Scientist: The target is subtilisin-like protease SBT3.11, from Mesangiospermae.

Target sequence: MSGQSTAVHIVYTERPHNEEPEAYHIRTLASVLGSQDAAREALVYSYKNAASGFSARLTSDQVAEIAKQPGVLQVVQSGNNKLHSGGGAARLH

Starting minibinder sequence: SSMARDERELFIMEIFNRTRILRREEGYSREAAAKQAVEESKGWGSPNADEYIAQFKKDFEASQ

Folding the sequences together gives this model.
């Protein structure tokens, strides 16, 4: 029952066709977080151009639920090298 | 969608995410945050970083 710590995650989604992207992102977050206020607080950035997706502060359990939502294609944890592993740490022998 | 398209979109979204964090948490101006995030992204290991950065800059200029 205790909460988990949050971390920023990148959520890649299909592009909504009949809805504003940020509205879709907020609705998706709210369905998992329980309210629109919680969704807006968790949202870090809503990417609206050619691609569709957002970043948000989520627990690992919330990531699992977000990954099940309609239109969610992939969820990855944000970090300077997380999307392309093998970079920085190897420099320190 | 293809795996290459997924990587492209995730890379670009991470630059936007990093830019937002620099503005909100480290006091960077809008342009300085984007410039810093772009410089950091060059170290993320993508062989296609230049293409993704070019698209980020186009999208960033279109956003306000």
């Amino acid at each position: 029952m205790s909460g988990q710590s949050t971390a920023v995650h990148i959520v890649y989604t299909e592009r909504p066709h009949n809805e504003e992207p940020e509205a879709y992102h907020i609705r998706t977050l709210a369905s998992v977080l329980g309210s629109q206020d919680a969704a807006r607080e968790a949202l870090v950035y809503s990417y609206k151009n050619a691609a569709s997706g957002f970043s948000a502060r989520l627990t690992s359990d919330q990531v699992a639920e977000i990954a099940k939502q309609p239109g969610v294609l992939q969820v990855v944890q944000s970090g300077n090298n997380k999307l392309h592993s093998g970079g920085g740490a190897a420099r320190l022998h | 969608s293809s795996m290459a398209r997924d990587e492209r979109e995730l890379f670009i979204m991470e630059i936007f995410n990093r830019t937002r964090i620099l503005r909100r948490e480290e006091g960077y101006s809008r342009e300085a945050a984007a410039k810093q995030a772009v410089e950091e992204s060059k170290g993320w290991g993508s062989p296609n970083a230049d293409e993704y950065i070019a698209q980020f800059k186009k999208d960033f200029e279109a956003s306000q």

Colleague: Every structure and outcome here is predicted; none comes from measurement.

Scientist: The first round gives the binder methionine in place of Asp6 and glutamine in place of Asp59. Does this variant outperform the starting design?

Colleague: Yes, it is predicted to bind far better, and both substitutions carry forward. Met6, on the binder's first helix, rests against target Tyr12 and Gln74, which aspartate only grazes. Gln59, on the third helix, keeps a hydrogen bond to target Tyr47 and adds one to Asn49. Binder Glu9 also gains a bond to target Tyr47. Either substitution could be responsible.

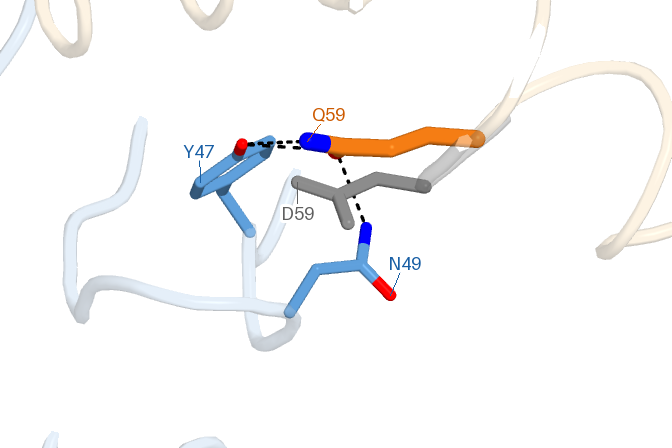
Glutamine in place of binder Asp59 beside target Tyr47 and Asn49, with the old side chain gray, the new orange and target residues blue. In every panel, a dashed line is a polar contact in that particular model; a bond that most other predictions lack is treated as absent in the text.

Scientist: Could glutamine in place of both Met13 and Glu14 weaken the interaction?

Colleague: Yes, predicted binding falls sharply. In the best design so far, Met13 nestles among target Ile10, Tyr12, Tyr47 and Gly53, while Glu14 hydrogen-bonds to target Ser78 and the Gly79 backbone. A polar amide may suit methionine's largely hydrophobic site poorly, but the variant cannot be placed reliably.

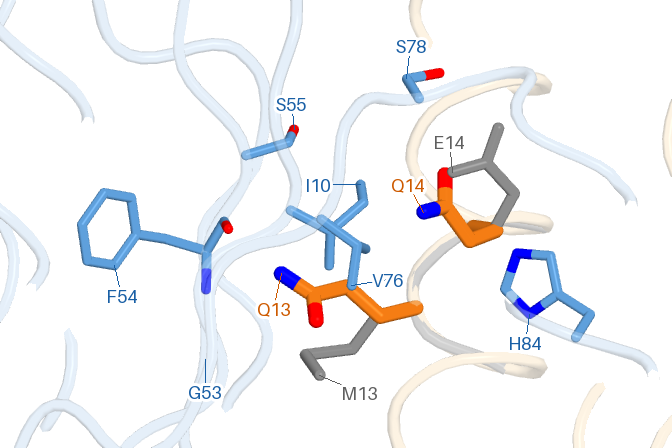
Glutamines in place of binder Met13 and Glu14, overlaid on the earlier pose near target Ile10, Gly53 and Ser78.

Scientist: Is the binder with methionine in place of Phe16 and tryptophan in place of Ile21 an upgrade or a downgrade?

Colleague: A large predicted downgrade. Phe16 lies against target Tyr45 and Tyr47, and Ile21 against target Val44. Lost aromatic packing or crowding by tryptophan could explain it, though the new contacts are uncertain.

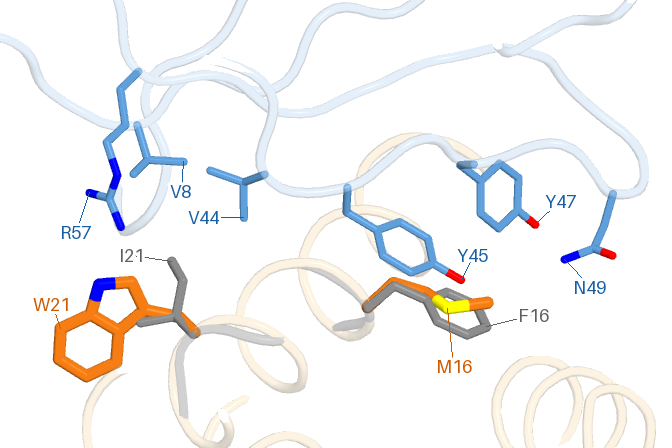
Methionine and tryptophan in place of binder Phe16 and Ile21, overlaid on the earlier pose near target Val44, Tyr45 and Tyr47.

Scientist: With tryptophan in place of Arg5 and tyrosine in place of Met6, does the binder outperform the best design so far?

Colleague: No, it is predicted to underperform badly. Trp5 leans on target Tyr12, which arginine hardly reaches, and Tyr6 keeps methionine's partners. Binder Glu14 and Trp44 lose their packing with target His84, but the local contacts don't explain the drop.

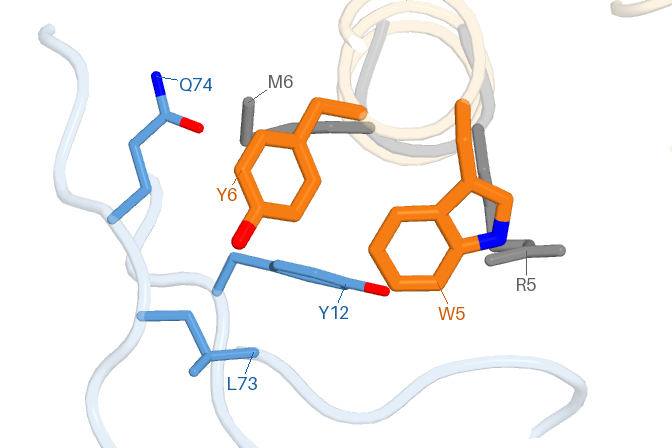
Tryptophan and tyrosine in place of binder Arg5 and Met6, near target Tyr12, Leu73 and Gln74.

Scientist: Could isoleucine in place of Phe16 and glutamine in place of Glu25 weaken the binder's hold?

Colleague: Yes, a much weaker hold is expected, and no dependable pose emerges. Isoleucine lacks the flat ring that meets the target's tyrosines, and glutamine lacks the charge for Glu25's salt bridge with target Arg57. Either loss may matter.

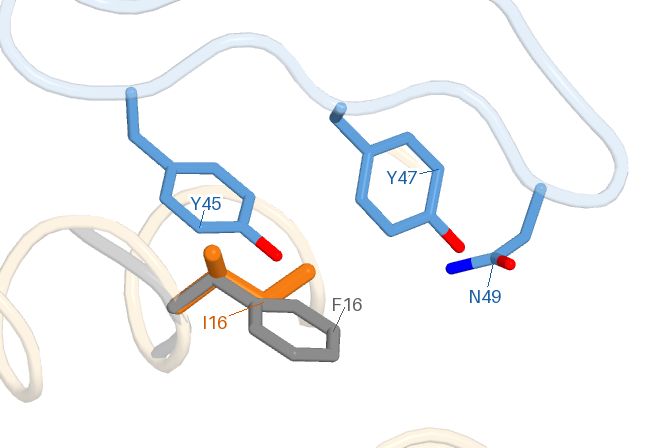
Isoleucine in place of binder Phe16, overlaid on the earlier pose near target Tyr45, Tyr47 and Asn49.

Scientist: What about asparagine in place of binder Leu10 with alanine in place of Met13: upgrade or downgrade?

Colleague: A predicted downgrade. Leu10 packs against target Ile10, Tyr12 and Val76, whereas asparagine only hydrogen-bonds to that tyrosine. Ala13 retains just target Tyr47 from methionine's partners. The binder shifts and other contacts rearrange, which suggests that this patch needs hydrophobic bulk.

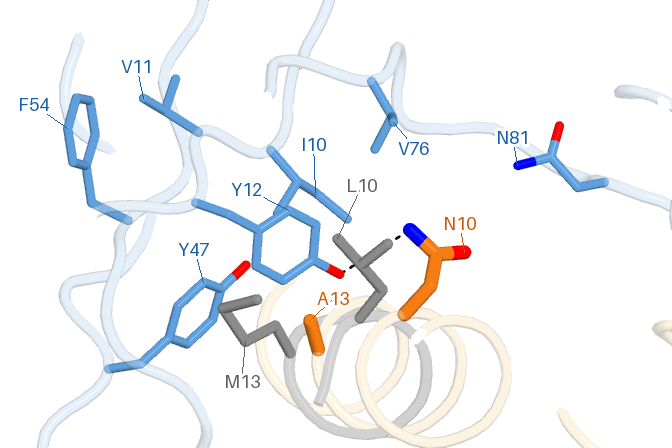
Asparagine and alanine in place of binder Leu10 and Met13, near target Ile10, Tyr12, Tyr47 and Val76.

Scientist: Does a binder with tyrosine in place of Phe16 and asparagine in place of Glu25 beat the best design so far?

Colleague: No, it underperforms in the predictions. Tyr16 keeps the aromatic packing and adds a hydrogen bond to target Asn49, but short, neutral Asn25 scarcely reaches target Arg57. The missing salt bridge is a plausible cause, although the added hydroxyl could also carry a cost.

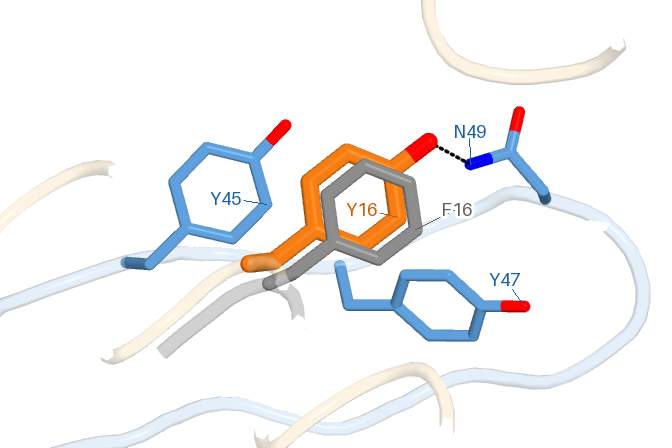
Tyrosine in place of binder Phe16, near target Tyr45, Tyr47 and Asn49.

Scientist: Could serine in place of binder Phe11 and leucine in place of Glu14 weaken the interaction?

Colleague: Yes, modelled binding is far weaker, with the binder's placement unresolved. Both original residues touch target His84. Serine offers little packing surface, and leucine's side chain cannot hydrogen-bond to target Ser78 or Gly79, so both may contribute.

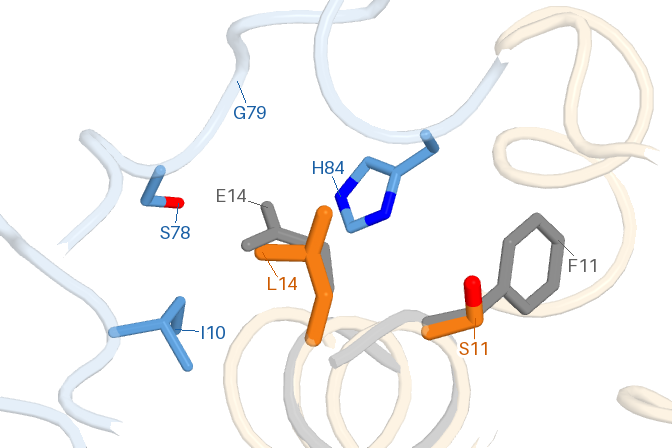
Serine and leucine in place of binder Phe11 and Glu14, overlaid on the earlier pose near target Ser78, Gly79 and His84.

Scientist: Is threonine in place of binder Leu10, with methionine in place of Asn17, an upgrade or a downgrade?

Colleague: A steep computed downgrade, without a trustworthy structure. Asn17 hydrogen-bonds to target Ser55 and Ser78, a role methionine is poorly equipped for. Threonine is also smaller and more polar than leucine, so it may cover the target's hydrophobic patch less well.

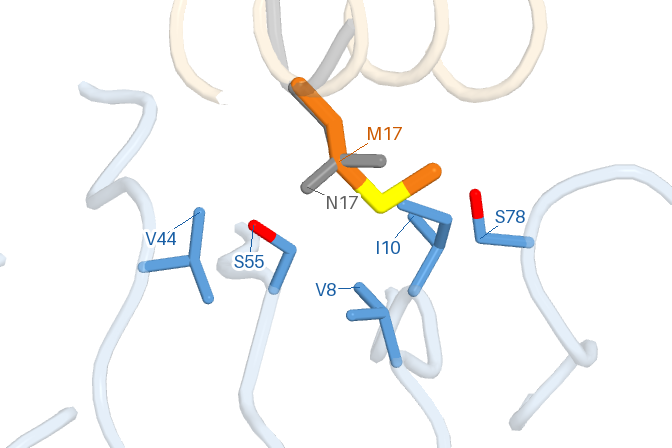
Methionine in place of binder Asn17, overlaid on the earlier pose near target Ile10, Ser55 and Ser78.

Scientist: Does the binder perform better with leucine in place of Phe16 and arginine in place of Glu25?

Colleague: No, it is predicted to bind far worse. The ring against target Tyr45 and Tyr47 goes, and a positive charge replaces the acidic partner of target Arg57. Poorer packing and repulsion are reasonable guesses, with no clear pose to check them against.

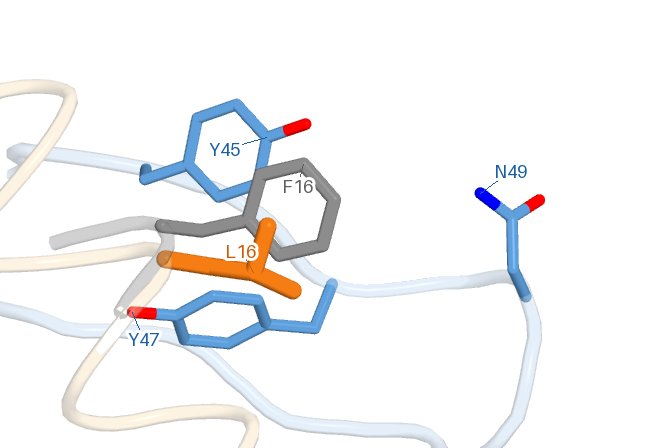
Leucine in place of binder Phe16, near target Tyr45, Tyr47 and Asn49.

Scientist: Could aspartate in place of binder Glu9 and methionine in place of Phe11 weaken binding?

Colleague: Unlikely; predicted binding strengthens, and this becomes the best design so far. The shorter Asp9 hydrogen-bonds to target Tyr12 instead of Tyr47, while still sitting against Tyr12 and Ala51. Met11 gives up phenylalanine's contact with target His84 and finds no lasting partner. That points toward aspartate, though this round doesn't isolate it.

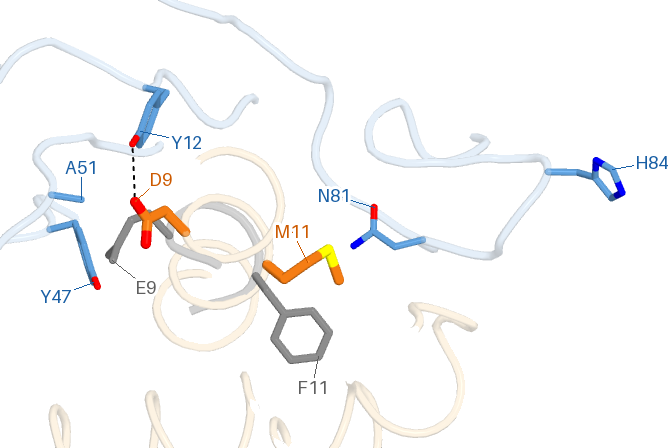
Aspartate and methionine in place of binder Glu9 and Phe11, near target Tyr12, Tyr47, Ala51 and His84.

Scientist: On that binder, is phenylalanine in place of Met11 with leucine in place of Gln59 an upgrade or a downgrade?

Colleague: Neither; the prediction is a sideways move, and the pair isn't kept. Neither residue at binder position 11 contacts the target consistently here. Leu59 stays against target Asn49 but loses glutamine's hydrogen bonds, suggesting that those are dispensable.

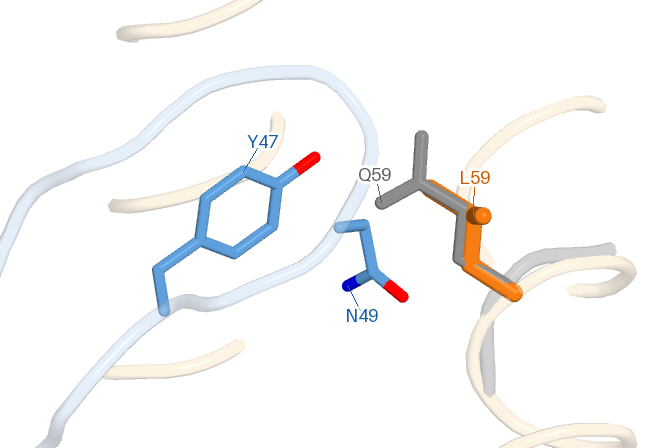
Leucine in place of binder Gln59, near target Tyr47 and Asn49.

Scientist: Does a binder with aspartate in place of Glu14 and lysine in place of Phe16 outperform the best design so far?

Colleague: No, its computed binding is far poorer and its position doubtful. Aspartate keeps the charge but may fall short of target Ser78 and Gly79. Lysine brings a flexible, charged chain to the site where a ring meets target Tyr45 and Tyr47.

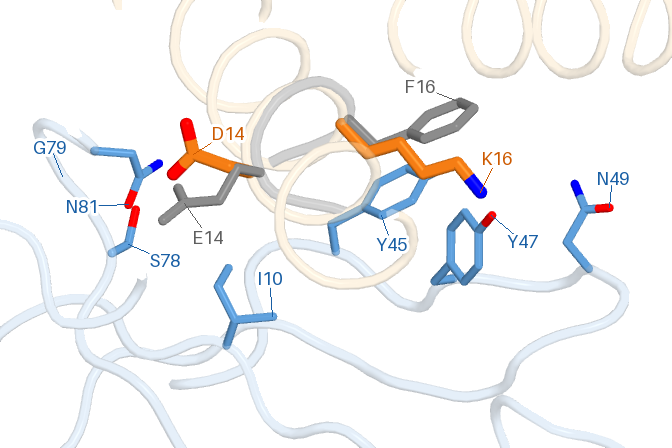
Aspartate and lysine in place of binder Glu14 and Phe16, overlaid on the earlier pose near target Tyr45, Tyr47, Ser78 and Gly79.

Scientist: Could aspartate in place of binder Met6 and glycine in place of Arg20 weaken the interaction?

Colleague: Yes, a severe weakening is predicted, with no convincing arrangement. Arg20 lies along target Val44 and Tyr45 and hydrogen-bonds to that valine's backbone. Glycine removes the side chain and may loosen the helix, while aspartate probably forfeits methionine's packing.

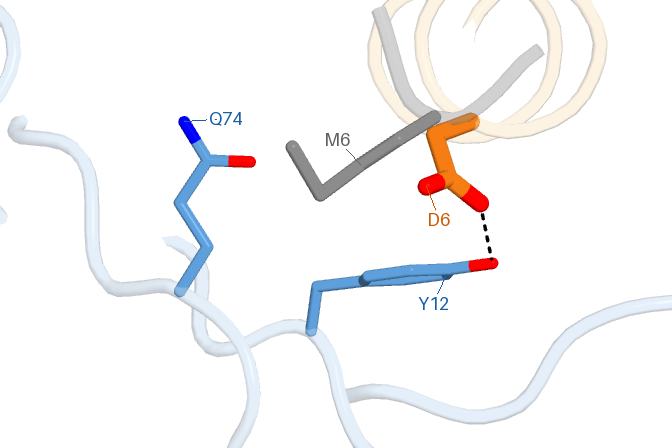
Aspartate in place of binder Met6, near target Tyr12 and Gln74.

Scientist: Is threonine in place of binder Met6, with serine in place of Glu14, a step up or down?

Colleague: A long step down in predicted binding. Thr6 keeps target Tyr12 but loses Gln74. Ser14 merely brushes target Ile10, without glutamate's hydrogen bonds. The binder shifts, and its Leu10 leaves target Ile10 and Val76. The shorter side chains may lack the reach to hold the helix in position.

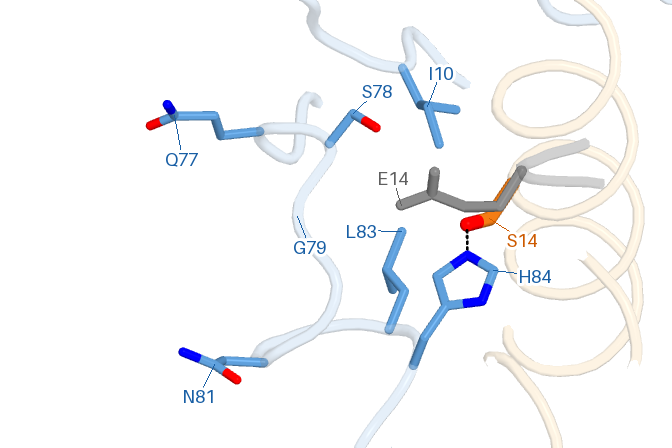
Serine in place of binder Glu14, near target Ile10, Ser78 and Gly79.

Scientist: Does the binder come out ahead with tryptophan in place of Asp9 and serine in place of Gln59?

Colleague: No, it falls far behind in the predictions. Trp9 touches more of the target, adding Ile10, Tyr47 and Gly53, but loses the hydrogen bond to Tyr12. Ser59 keeps only a bond to target Tyr47. The pose moves and binder Leu10, Met13 and Asn17 lose contacts, so the bulky ring may displace its neighbors.

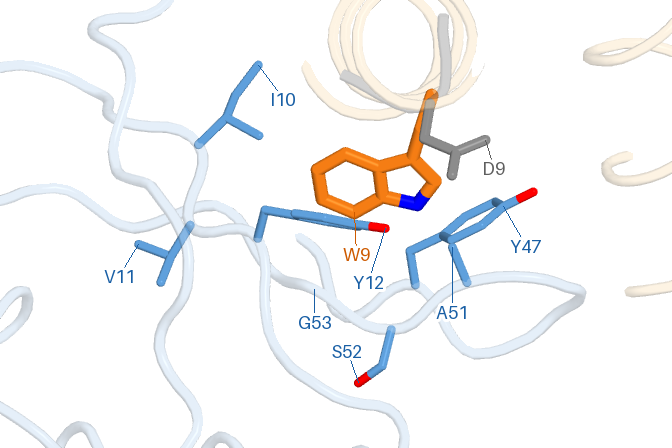
Tryptophan in place of binder Asp9, near target Ile10, Tyr12, Tyr47, Ala51 and Gly53.

Scientist: Could phenylalanine in place of binder Met11 and threonine in place of Asn17 weaken binding?

Colleague: Unlikely; they are expected to strengthen it, and both carry forward. Phe11 now rests on target His84. Thr17 keeps the hydrogen bond to target Ser55 while giving up Ser78 and Ile10. The ring may help, but it brings no gain when paired with Leu59, so the contacts don't settle the cause.

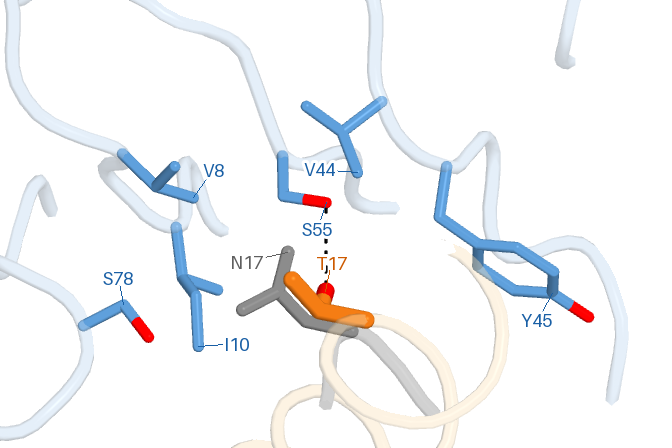
Threonine in place of binder Asn17, near target Ile10, Ser55 and Ser78.

Scientist: Is glutamate in place of binder Arg20, with aspartate in place of Gln59, an upgrade or a downgrade?

Colleague: Neither; predicted binding is about level, so the best design so far stands. Glu20 still lies against target Val44 and Tyr45, and binder Arg24 takes over the backbone hydrogen bond, perhaps compensating. Asp59 bonds to target Tyr47 and touches Asn49 without bonding to it.

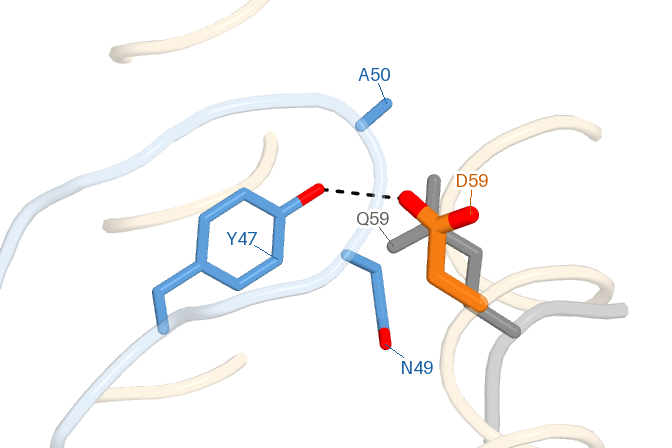
Aspartate in place of binder Gln59, near target Tyr47, Asn49 and Ala50.

Scientist: Which design is best overall?

Colleague: The one that differs from the start by Met6, Asp9, Thr17 and Gln59. It is predicted to bind far better, with a confidently modelled interface.

Its sequence: SSMARMERDLFIMEIFTRTRILRREEGYSREAAAKQAVEESKGWGSPNADEYIAQFKKQFEASQ

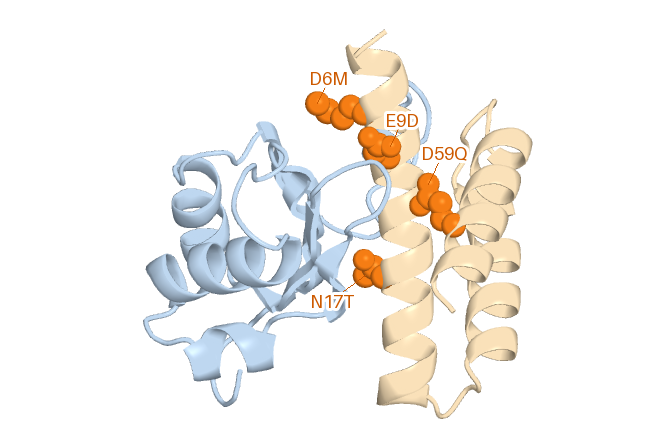
The whole final complex, with the target pale blue, the binder pale orange and side chains that differ from the start as orange spheres.

Scientist: What does this target want from a binder?

Colleague: The predictions favor a helix that lays hydrophobic side chains across the target's strands. That means binder Met6 and Leu10 at target Tyr12, Met13 among target Ile10, Tyr12 and Tyr47, and Phe16 against target Tyr45 and Tyr47.

Around these, they favor polar groups with suitable reach: binder Asp9 for target Tyr12, Glu14 for target Ser78, Gly79 and His84, Thr17 for target Ser55, and Glu25 opposite target Arg57. Binder positions 11, 20 and 59 appear to allow some variety.

Because the substitutions come in pairs, each preference is an inference. The predictions discourage shrinking the hydrophobic residues or making them polar, removing the ring at binder position 16 or the glutamates at 14 and 25, and adding bulky aromatics at 5, 6 or 9, even where those touch more of the target.